Biochemist: A phenylalanine sits in a loop beside the strands that make up much of this site. The target is a DUF1971 domain-containing protein from an unclassified Symbiopectobacterium, possibly just one domain of it, and the binder is a nanobody.

Target sequence: MMISIPENYIHKYASTFWSHDSLPELVLGIHASKPGVYGSLSVMQGAVSYQVFSAADAPMPDSETRIEAGAFWVMTPDQWQRIAPLTEDSYFMIDFFADPEVKLQGFGLNKVLNVVERGIE

Starting nanobody: QVQLQESGGGLVQAGGSLRLSCAGSGRTSGILAMAWFRQAPGKEREFVSSIHRITDETVYRDSVKGRFTIARDNAANAVYLQMNSLKPEDTAVYYCAAFDVRPQYTYWGQGTQVTVSS

Predicted starting complex, target first:
């Protein structure tokens, strides 16, 4: 079954075009979007692996999907996930969507992703 | 639901210039990025350039950086690819692509032939 972003949801955050060398560390690690926040992963060049985990500390993914250039994948809310470029020439982007009435706080990726900050409890 | 129409291809001598156009019609509200890809005979389709519709950021494959420029037309729902200093290896069918999130789909134009003679 194809997952789609609800039509009334609005764009909350756009990444830059990320590459193998520019991808933020938060996206390289296992992370989750904030509640109700969908992402749209679009691959322009190369290929990207999208991995789903059962928990933030899971040693291995439950699933892994290769997304080729010209394709995309919907990232569902409340899912532990990781994104890995599969080629050095990969370019991709992630755009995040949520209900217009959702108020997201923070700056940059902290608006849309749960951040694990050392020394914060 | 989105239709893409390329134009501007043709035959040009090496060192010359061409400007490709891609006009989008239909429901475009879910389109987040538009891109150019190209495919030479016997080769796989490859990325050329993209522009993000929200941020206006642009990105280029290394081999065209500094020679090609992608831009939006403020007066129309269109994107352009200005191709300068063309080389024979740029010969290909050029495809416009639009990355839609609603529904989740990549739309493709029919392509326009660019031929660069040596």
């Amino acid at each position: 079954m194809m997952i789609s972003i609800p039509e009334n949801y609005i764009h909350k955050y756009a990444s830059t075009f990320w590459s193998h060398d520019s991808l933020p560390e938060l996206v390289l690690g296992i992370h989750a979007s904030k509640p109700g926040v969908y992402g749209s992963l679009s691959v322009m060049q190369g290929a990207v692996s999208y991995q789903v985990f059962s928990a933030a500390d899971a040693p291995m993914p439950d699933s892994e999907t290769r997304i080729e250039a010209g394709a995309f994948w919907v990232m569902t809310p409340d899912q532990w996930q990781r994104i890995a470029p599969l080629t050095e020439d990969s370019y991709f982007m992630i755009d995040f969507f949520a209900d217009p009435e959702v108020k997201l706080q923070g700056f940059g990726l902290n608006k849309v992703l749960n951040v694990v900050e050392r020394g914060i409890e | 639901q989105v239709q893409l129409q390329e134009s501007g291809g043709g035959l040009v001598q090496a060192g010359g210039s061409l400007r490709l156009s891609c006009a989008g019609s239909g429901r475009t509200s879910g389109i987040l990025a538009m891109a150019w890809f190209r495919q030479a005979p016997g080769k796989e389709r490859e990325f050329v350039s993209s522009i993000h519709r929200i941020t206006d950021e642009t990105v280029y494959r290394d081999s065209v950086k500094g020679r090609f420029t992608i831009a939006r037309d403020n007066a129309a729902n269109a994107v352009y690819l200005q191709m300068n200093s063309l080389k024979p290896e740029d010969t290909a069918v050029y495809y416009c692509a639009a990355f839609d999130v609603r529904p989740q789909y990549t739309y493709w134009g029919q392509g326009t032939q660019v031929t660069v003679s040596s």

Numbering each chain sequentially, without an antibody scheme, how do they meet?

Structural biologist: Every structure and binding change here is computed, and none is measured. That phenylalanine, target Phe17, lies against the binder's CDR2 residues Ser50, His52, Glu57 and Val59. CDR1 covers target Met93, Asp95 and Phe97, while framework Phe47 rests on target Met44 and Gln45. CDR3 reaches both the target's N-terminal loop and its strand from Gly70 to Val74.

Biochemist: The first step mutates the binder's leucine 32 to tyrosine and glutamate 57 to aspartate. What happens?

Structural biologist: The modelled interaction gets weaker. In CDR1, Tyr32 keeps target Phe97 but trades Asp95 for His11. The shorter Asp57 loses glutamate's packing and its hydrogen bond to the target's Phe17 backbone. Either mutation could be responsible, and both are dropped.

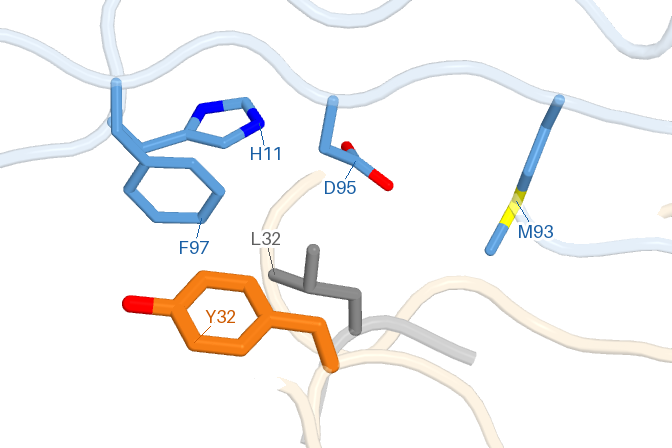
Leucine 32 to tyrosine, with the old side chain gray, the new one orange, and target His11, Met93, Asp95 and Phe97 blue. Throughout, dashed lines are the polar contacts of just the one model drawn; the text counts only contacts that most of the models share.

Biochemist: What about glutamate 57 to tyrosine, phenylalanine 99 to serine, valine 101 to histidine and threonine 106 to isoleucine?

Structural biologist: The calculation strongly disfavors them, and no reliable pose emerges. In the starting CDR3, Phe99 covers target Met44 and Gly70, and Val101 meets target Ile5, Ser40 and Phe97. Polar replacements may suit those largely nonpolar patches poorly.

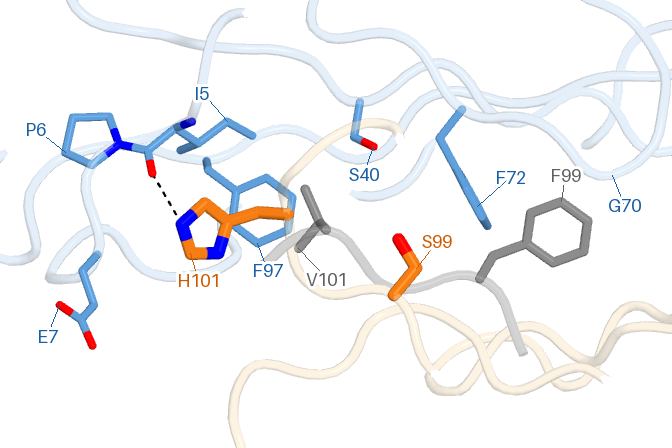
Valine 101 to histidine and phenylalanine 99 to serine, with target Ile5, Ser40, Gly70, Phe72 and Phe97.

Biochemist: And leucine 32 to tyrosine, glutamate 57 to phenylalanine, threonine 58 to tyrosine and glutamine 104 to tryptophan?

Structural biologist: The predicted effect is strongly negative. The original Gln104 in CDR3 lies along target Phe72, Trp73 and Val74. Four new aromatics might crowd the interface, but the pose is too uncertain to tell.

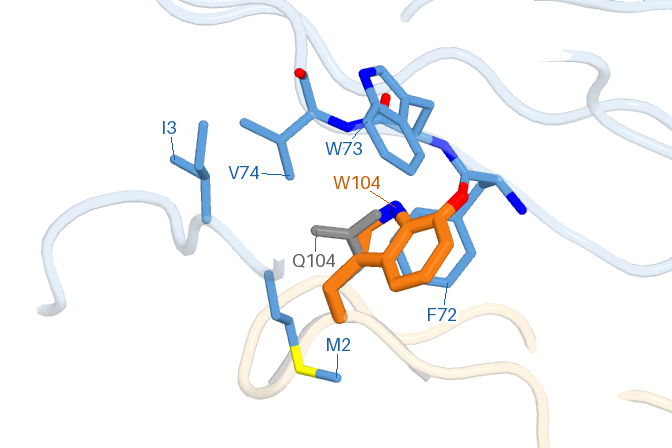
Glutamine 104 to tryptophan, beside target Phe72, Trp73 and Val74.

Biochemist: How do serine 50 to aspartate and tyrosine 105 to tryptophan fare?

Structural biologist: They are disfavored by the calculation, so the starting design stays. Asp50 still meets target Phe17, perhaps at the cost of holding a charge against a nonpolar ring. Either aromatic at 105 only grazes target Phe72, and binder Gln104 loses target Val74.

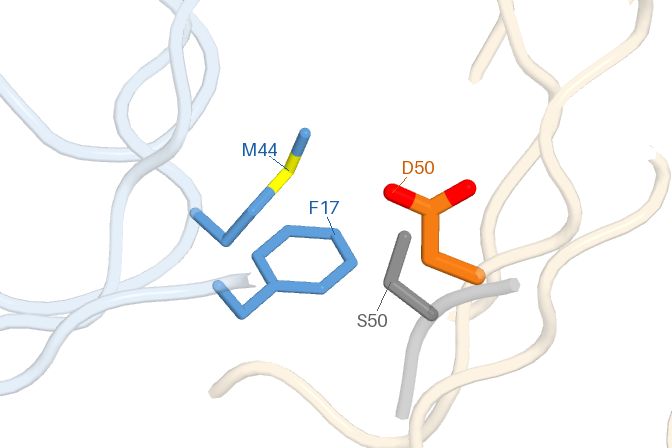
Serine 50 to aspartate, with target Phe17 and Met44.

Biochemist: What follows from isoleucine 54 to asparagine and threonine 106 to leucine?

Structural biologist: The modelled interaction gets stronger, making this the best design so far. Leu106 gives up threonine's hydrogen bond to the target's Gly70 backbone but rests against both Gly70 and Phe72. Asn54 lets go of target His11, which binder Leu32 picks up. The added nonpolar packing may help, though neither mutation is tested alone.

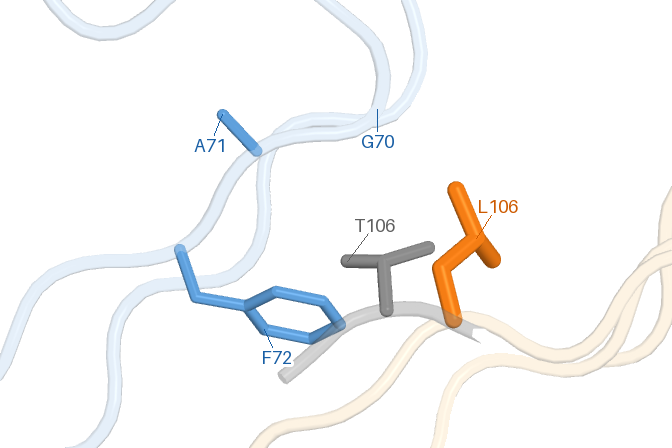
Threonine 106 to leucine, by target Gly70, Ala71 and Phe72.

Biochemist: From there, alanine 33 to serine and aspartate 56 to glycine?

Structural biologist: The modelled interaction gets much weaker. Ala33 sits against target Phe17 and Met93, whereas serine only brushes them, suggesting that a hydroxyl is unwelcome on this greasy patch. Binder position 56 has no lasting contact either way, though glycine could loosen CDR2.

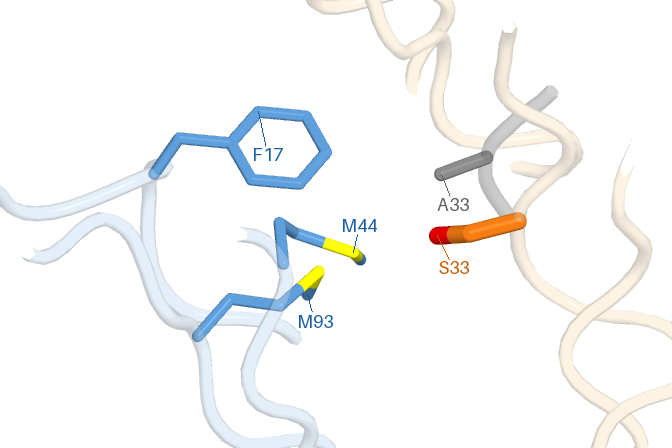
Alanine 33 to serine, among target Phe17, Met44 and Met93.

Biochemist: What of asparagine 54 to phenylalanine with valine 101 to tyrosine?

Structural biologist: The predicted effect is negative. Phe54 reaches target His11, but Tyr101 settles on target Phe97, losing valine's contact with target Asp95 and its backbone hydrogen bond to target Ser40. The binder shifts, possibly to accommodate the rings.

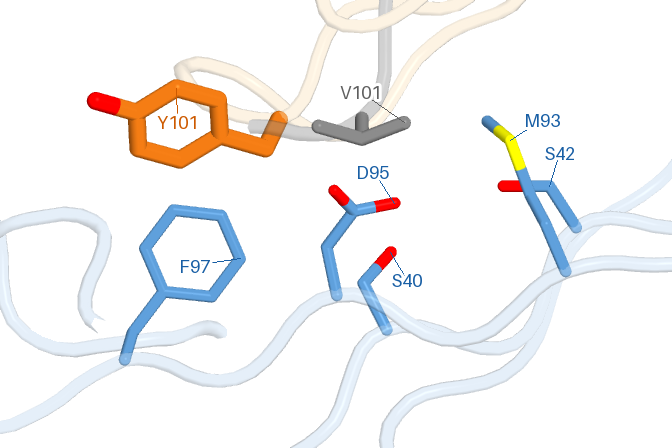
Valine 101 to tyrosine, with target Ser40, Asp95 and Phe97.

Biochemist: Then glutamate 57 to isoleucine and arginine 102 to asparagine?

Structural biologist: That pair is heavily disfavored by the calculation, with no trustworthy pose. Binder Arg102 hydrogen-bonds to the target backbone at Pro6 and Tyr9, as binder Glu57 does at Phe17. Asparagine probably lacks the reach, and isoleucine's side chain cannot form hydrogen bonds.

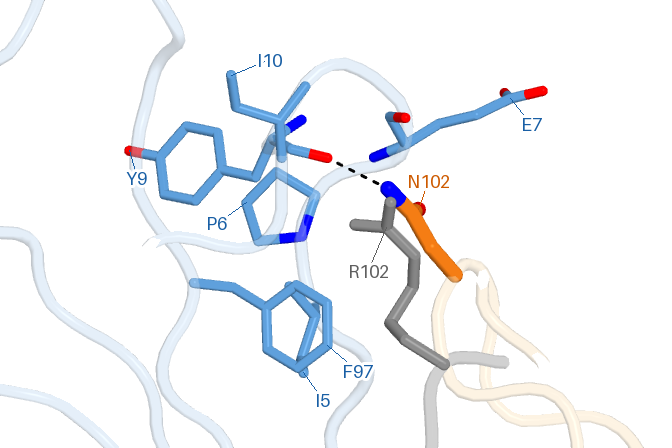
Arginine 102 to asparagine, near target Ile5, Pro6, Glu7, Tyr9 and Phe97.

Biochemist: And leucine 32 to phenylalanine with serine 50 to asparagine?

Structural biologist: The modelled interaction gets far weaker. Leu32 fits against target His11, Met93 and Asp95, and Ser50 against target Phe17. Both replacements are larger, so crowding is plausible, but the variant cannot be placed with confidence.

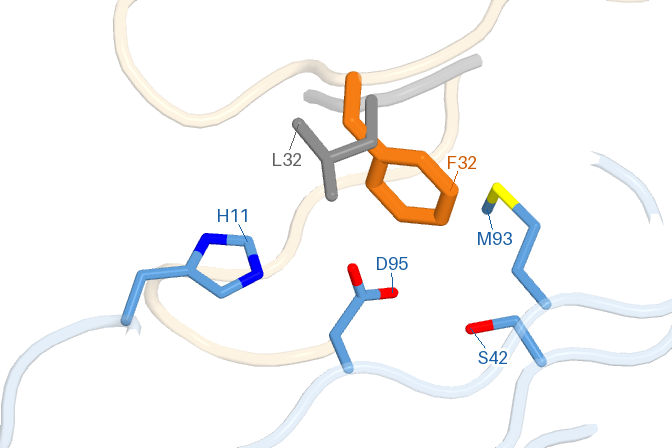
Leucine 32 to phenylalanine, with the variant laid onto the earlier pose beside target His11, Ser42, Met93 and Asp95.

Biochemist: How about asparagine 54 to glycine and leucine 106 to isoleucine?

Structural biologist: The calculation disfavors this step. Gly54, like asparagine, makes no stable contact, while Ile106 keeps target Gly70 and Phe72 and adds Ala71. However, binder Phe99 loses target Phe72, and binder Val101 its bond to target Ser40, so the cost may lie elsewhere in CDR3.

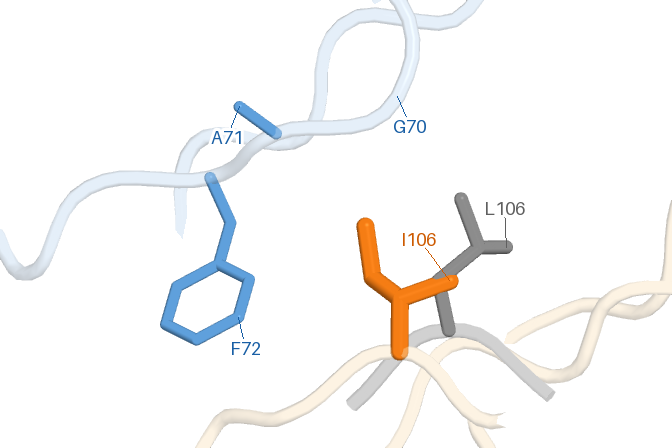
Leucine 106 to isoleucine, with target Gly70, Ala71 and Phe72.

Biochemist: What do valine 59 to isoleucine and phenylalanine 99 to leucine do?

Structural biologist: Their predicted effect is strongly negative, and the pose is unresolved. Val59 normally touches target Phe17 and Tyr91, while Phe99 spans target Val43, Met44, Gly70 and Phe72. Both replacements are still hydrophobic, which suggests that shape matters at one or both positions.

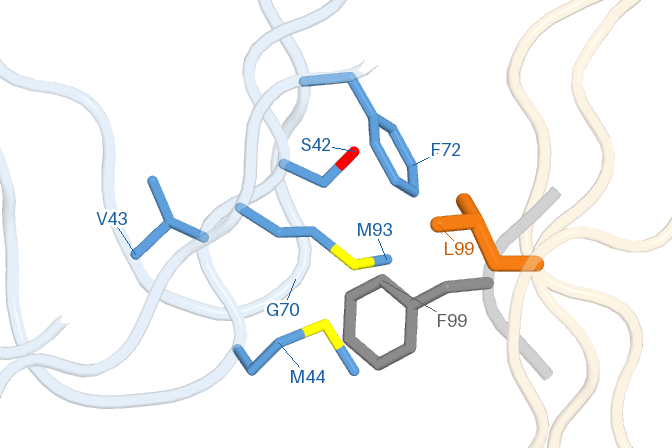
Phenylalanine 99 to leucine, among target Val43, Met44, Gly70 and Phe72.

Biochemist: And leucine 32 to histidine with threonine 58 to serine?

Structural biologist: The calculation favors them, and both carry forward. His32 loses target Met93 but keeps His11 and Asp95, adding a hydrogen bond to that aspartate, a plausible advantage for a polar ring. Position 58 stays off the target, while binder Phe47 gains target Tyr91.

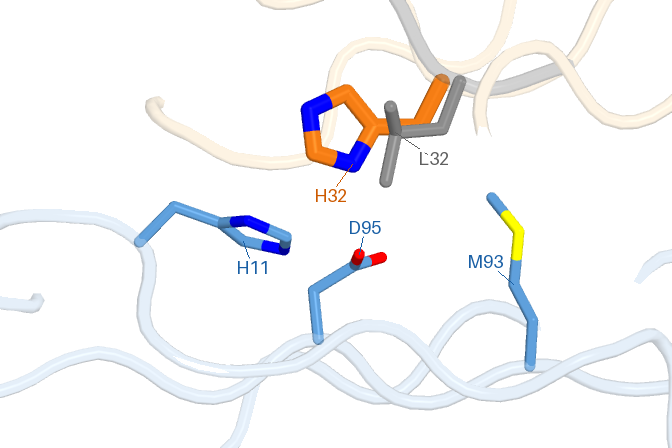
Leucine 32 to histidine, beside target His11, Met93 and Asp95.

Biochemist: Next, asparagine 54 to leucine and leucine 106 to alanine?

Structural biologist: The modelled interaction becomes much weaker. Leu54 rests on target His11, which asparagine only skims, but Ala106 retains target Phe72 without Gly70, and binder Phe47 loses target Tyr91. Shrinking 106 may cost more than the new contact returns.

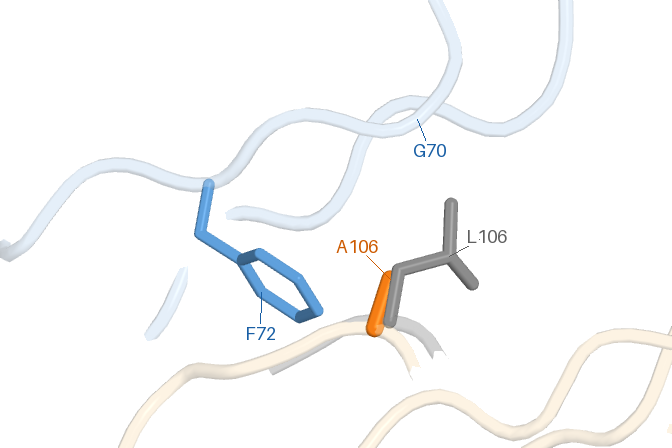
Leucine 106 to alanine, with target Gly70 and Phe72.

Biochemist: What about alanine 33 to leucine and glutamine 104 to glutamate?

Structural biologist: The predicted effect is large and negative. Leu33 adds target Met44 to alanine's contacts. Glu104, though, loses glutamine's hydrogen bonds to target Ser40 and the Trp73 backbone, and hardly reaches Phe72. Glutamate lacks the amide's hydrogen-bond donor, which may explain the loss.

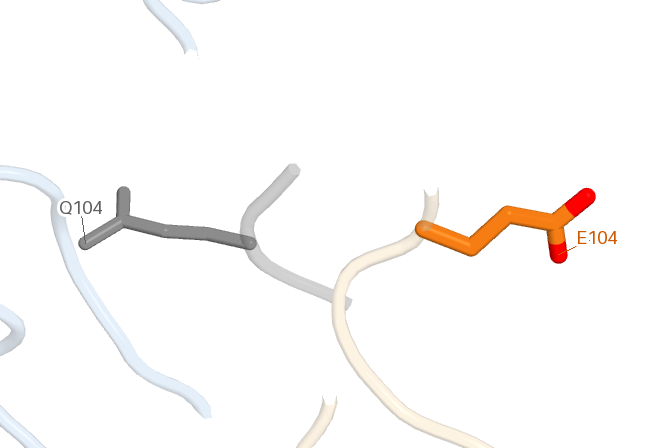
Glutamine 104 to glutamate, with the old binder laid onto the new pose and no target residue close enough to draw.

Biochemist: And serine 50 to tyrosine with histidine 52 to glutamine?

Structural biologist: These are strongly disfavored by the calculation. Tyr50 extends from target Phe17 to Met44 and Met93, and both new residues hydrogen-bond to target Asp95. But the binder moves: position 52 leaves target Ser15, Thr16 and Phe17, and binder Ala33 loses target Phe17 and Met93. The new contacts seem to displace more useful ones.

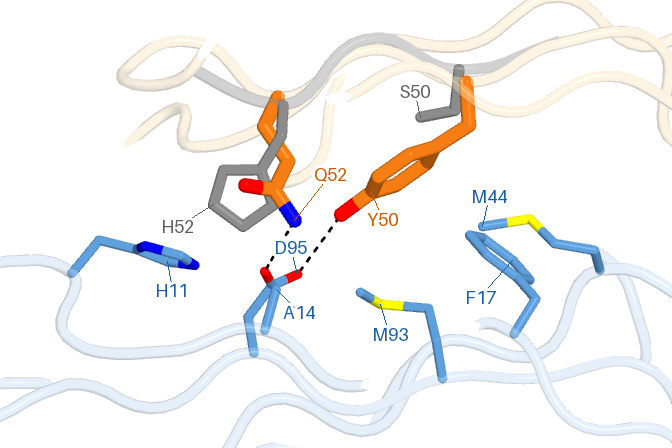
Histidine 52 to glutamine and serine 50 to tyrosine, with the old binder laid onto the new pose near target Phe17, Met44, Met93 and Asp95.

Biochemist: What comes of isoleucine 31 to valine, alanine 33 to isoleucine, asparagine 54 to leucine and glutamate 57 to aspartate?

Structural biologist: The predicted effect is positive, so all four join the best design so far. Ile33 puts a larger hydrophobic group against target Phe17 and Met93, and Leu54 meets target His11. Asp57 keeps the bond to the target's Phe17 backbone and adds Thr16, while position 31 remains out of contact. Leu54 and Asp57 also occur in disfavored steps, so their companions probably matter.

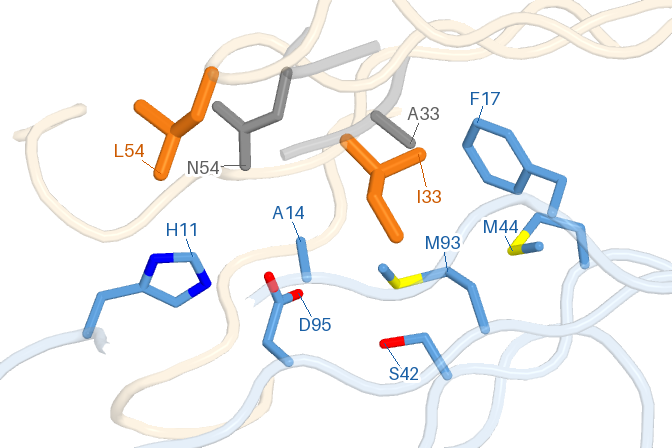
Alanine 33 to isoleucine and asparagine 54 to leucine, with target His11, Phe17, Met44 and Met93.

Biochemist: Then isoleucine 33 to threonine and tyrosine 105 to lysine?

Structural biologist: The modelled interaction gets far weaker. Thr33 keeps target Phe17 but exchanges Met93 for Met44, and position 105 still only skims target Phe72. As with serine, a hydroxyl at 33 looks poorly matched.

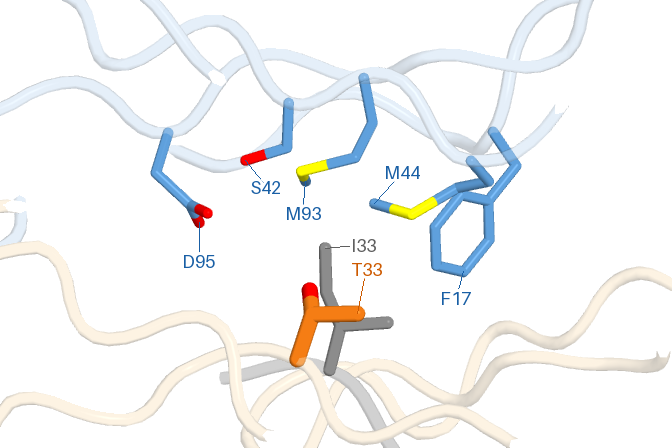
Isoleucine 33 to threonine, near target Phe17, Met44 and Met93.

Biochemist: And isoleucine 33 to threonine paired with isoleucine 51 to leucine?

Structural biologist: Again the calculation strongly disfavors it. Thr33 now touches only target Met44, and position 51 loses its faint contact with target Phe17. Sharing two large losses makes threonine the likely cause, without isolating it.

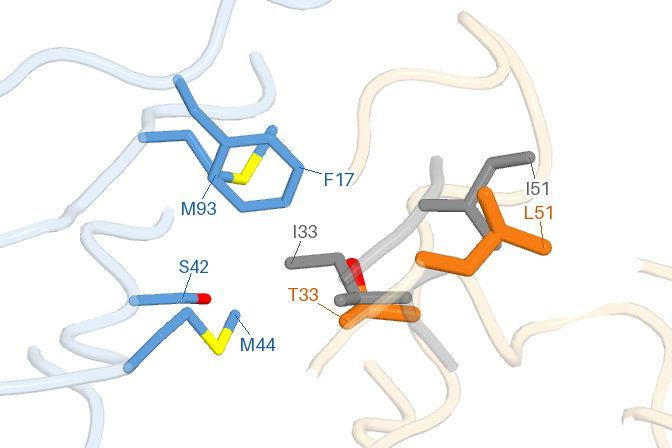
Isoleucine 33 to threonine and isoleucine 51 to leucine, with target Phe17, Ser42, Met44 and Met93.

Biochemist: What about arginine 53 to leucine and proline 103 to arginine?

Structural biologist: The modelled interaction gets stronger, and both are kept. Neither position, in CDR2 and CDR3 respectively, holds the target before or after. Binder Val101 regains target Ser40 and Asp95, and binder Phe99 adds target Ser42, but binder His32 loses target Asp95 and Phe97. The contacts don't clearly explain the gain.

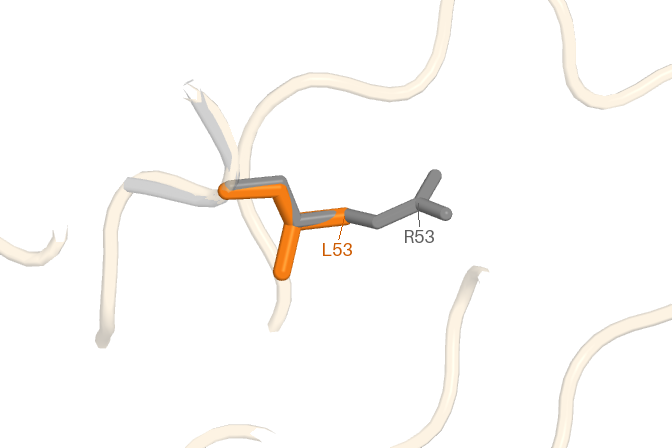
Arginine 53 to leucine, with no target residue near enough to draw.

Biochemist: Which design comes out best overall?

Structural biologist: That one, with a confidently predicted interface and a far stronger modelled interaction than the start.

Final sequence: QVQLQESGGGLVQAGGSLRLSCAGSGRTSGVHIMAWFRQAPGKEREFVSSIHLLTDDSVYRDSVKGRFTIARDNAANAVYLQMNSLKPEDTAVYYCAAFDVRRQYLYWGQGTQVTVSS

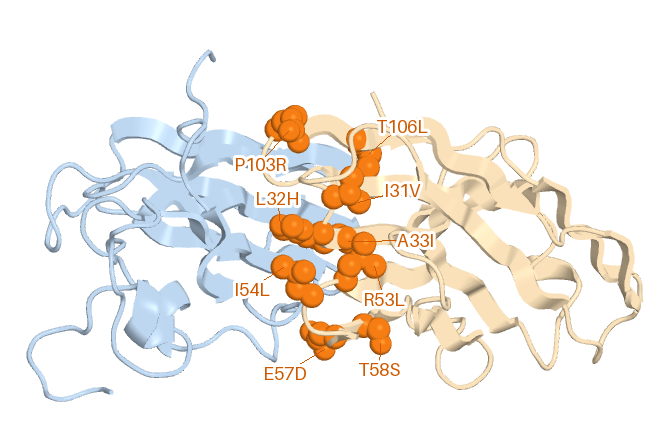
The final complex, with the target pale blue, the binder pale orange, and side chains that differ from the start as orange spheres.

Biochemist: So what does this target want from a binder?

Structural biologist: The predictions favor close nonpolar cover over target Phe17, Met44 and Met93, supplied by the binder's Ile33, Phe47, Val59 and Phe99, with a small serine at 50. At the edges, they favor designs with binder His32 and Leu54 against target His11, and binder Leu106 against target Gly70.

They also favor well-placed hydrogen bonds from the binder: His52 to target Asp95, an acidic residue at 57 to the target's Phe17 backbone, the backbone of a compact Val101 to target Ser40, a long Arg102 to the target's N-terminal loop, and Gln104 to target Ser40 and the Trp73 and Val74 backbone.

Because the mutations come in groups, each preference is an inference. Still, the predictions argue against a hydroxyl at binder position 33, charge or bulk at 50, rings at 101, a negative charge at 104, and smaller side chains at 99, 102 or 106.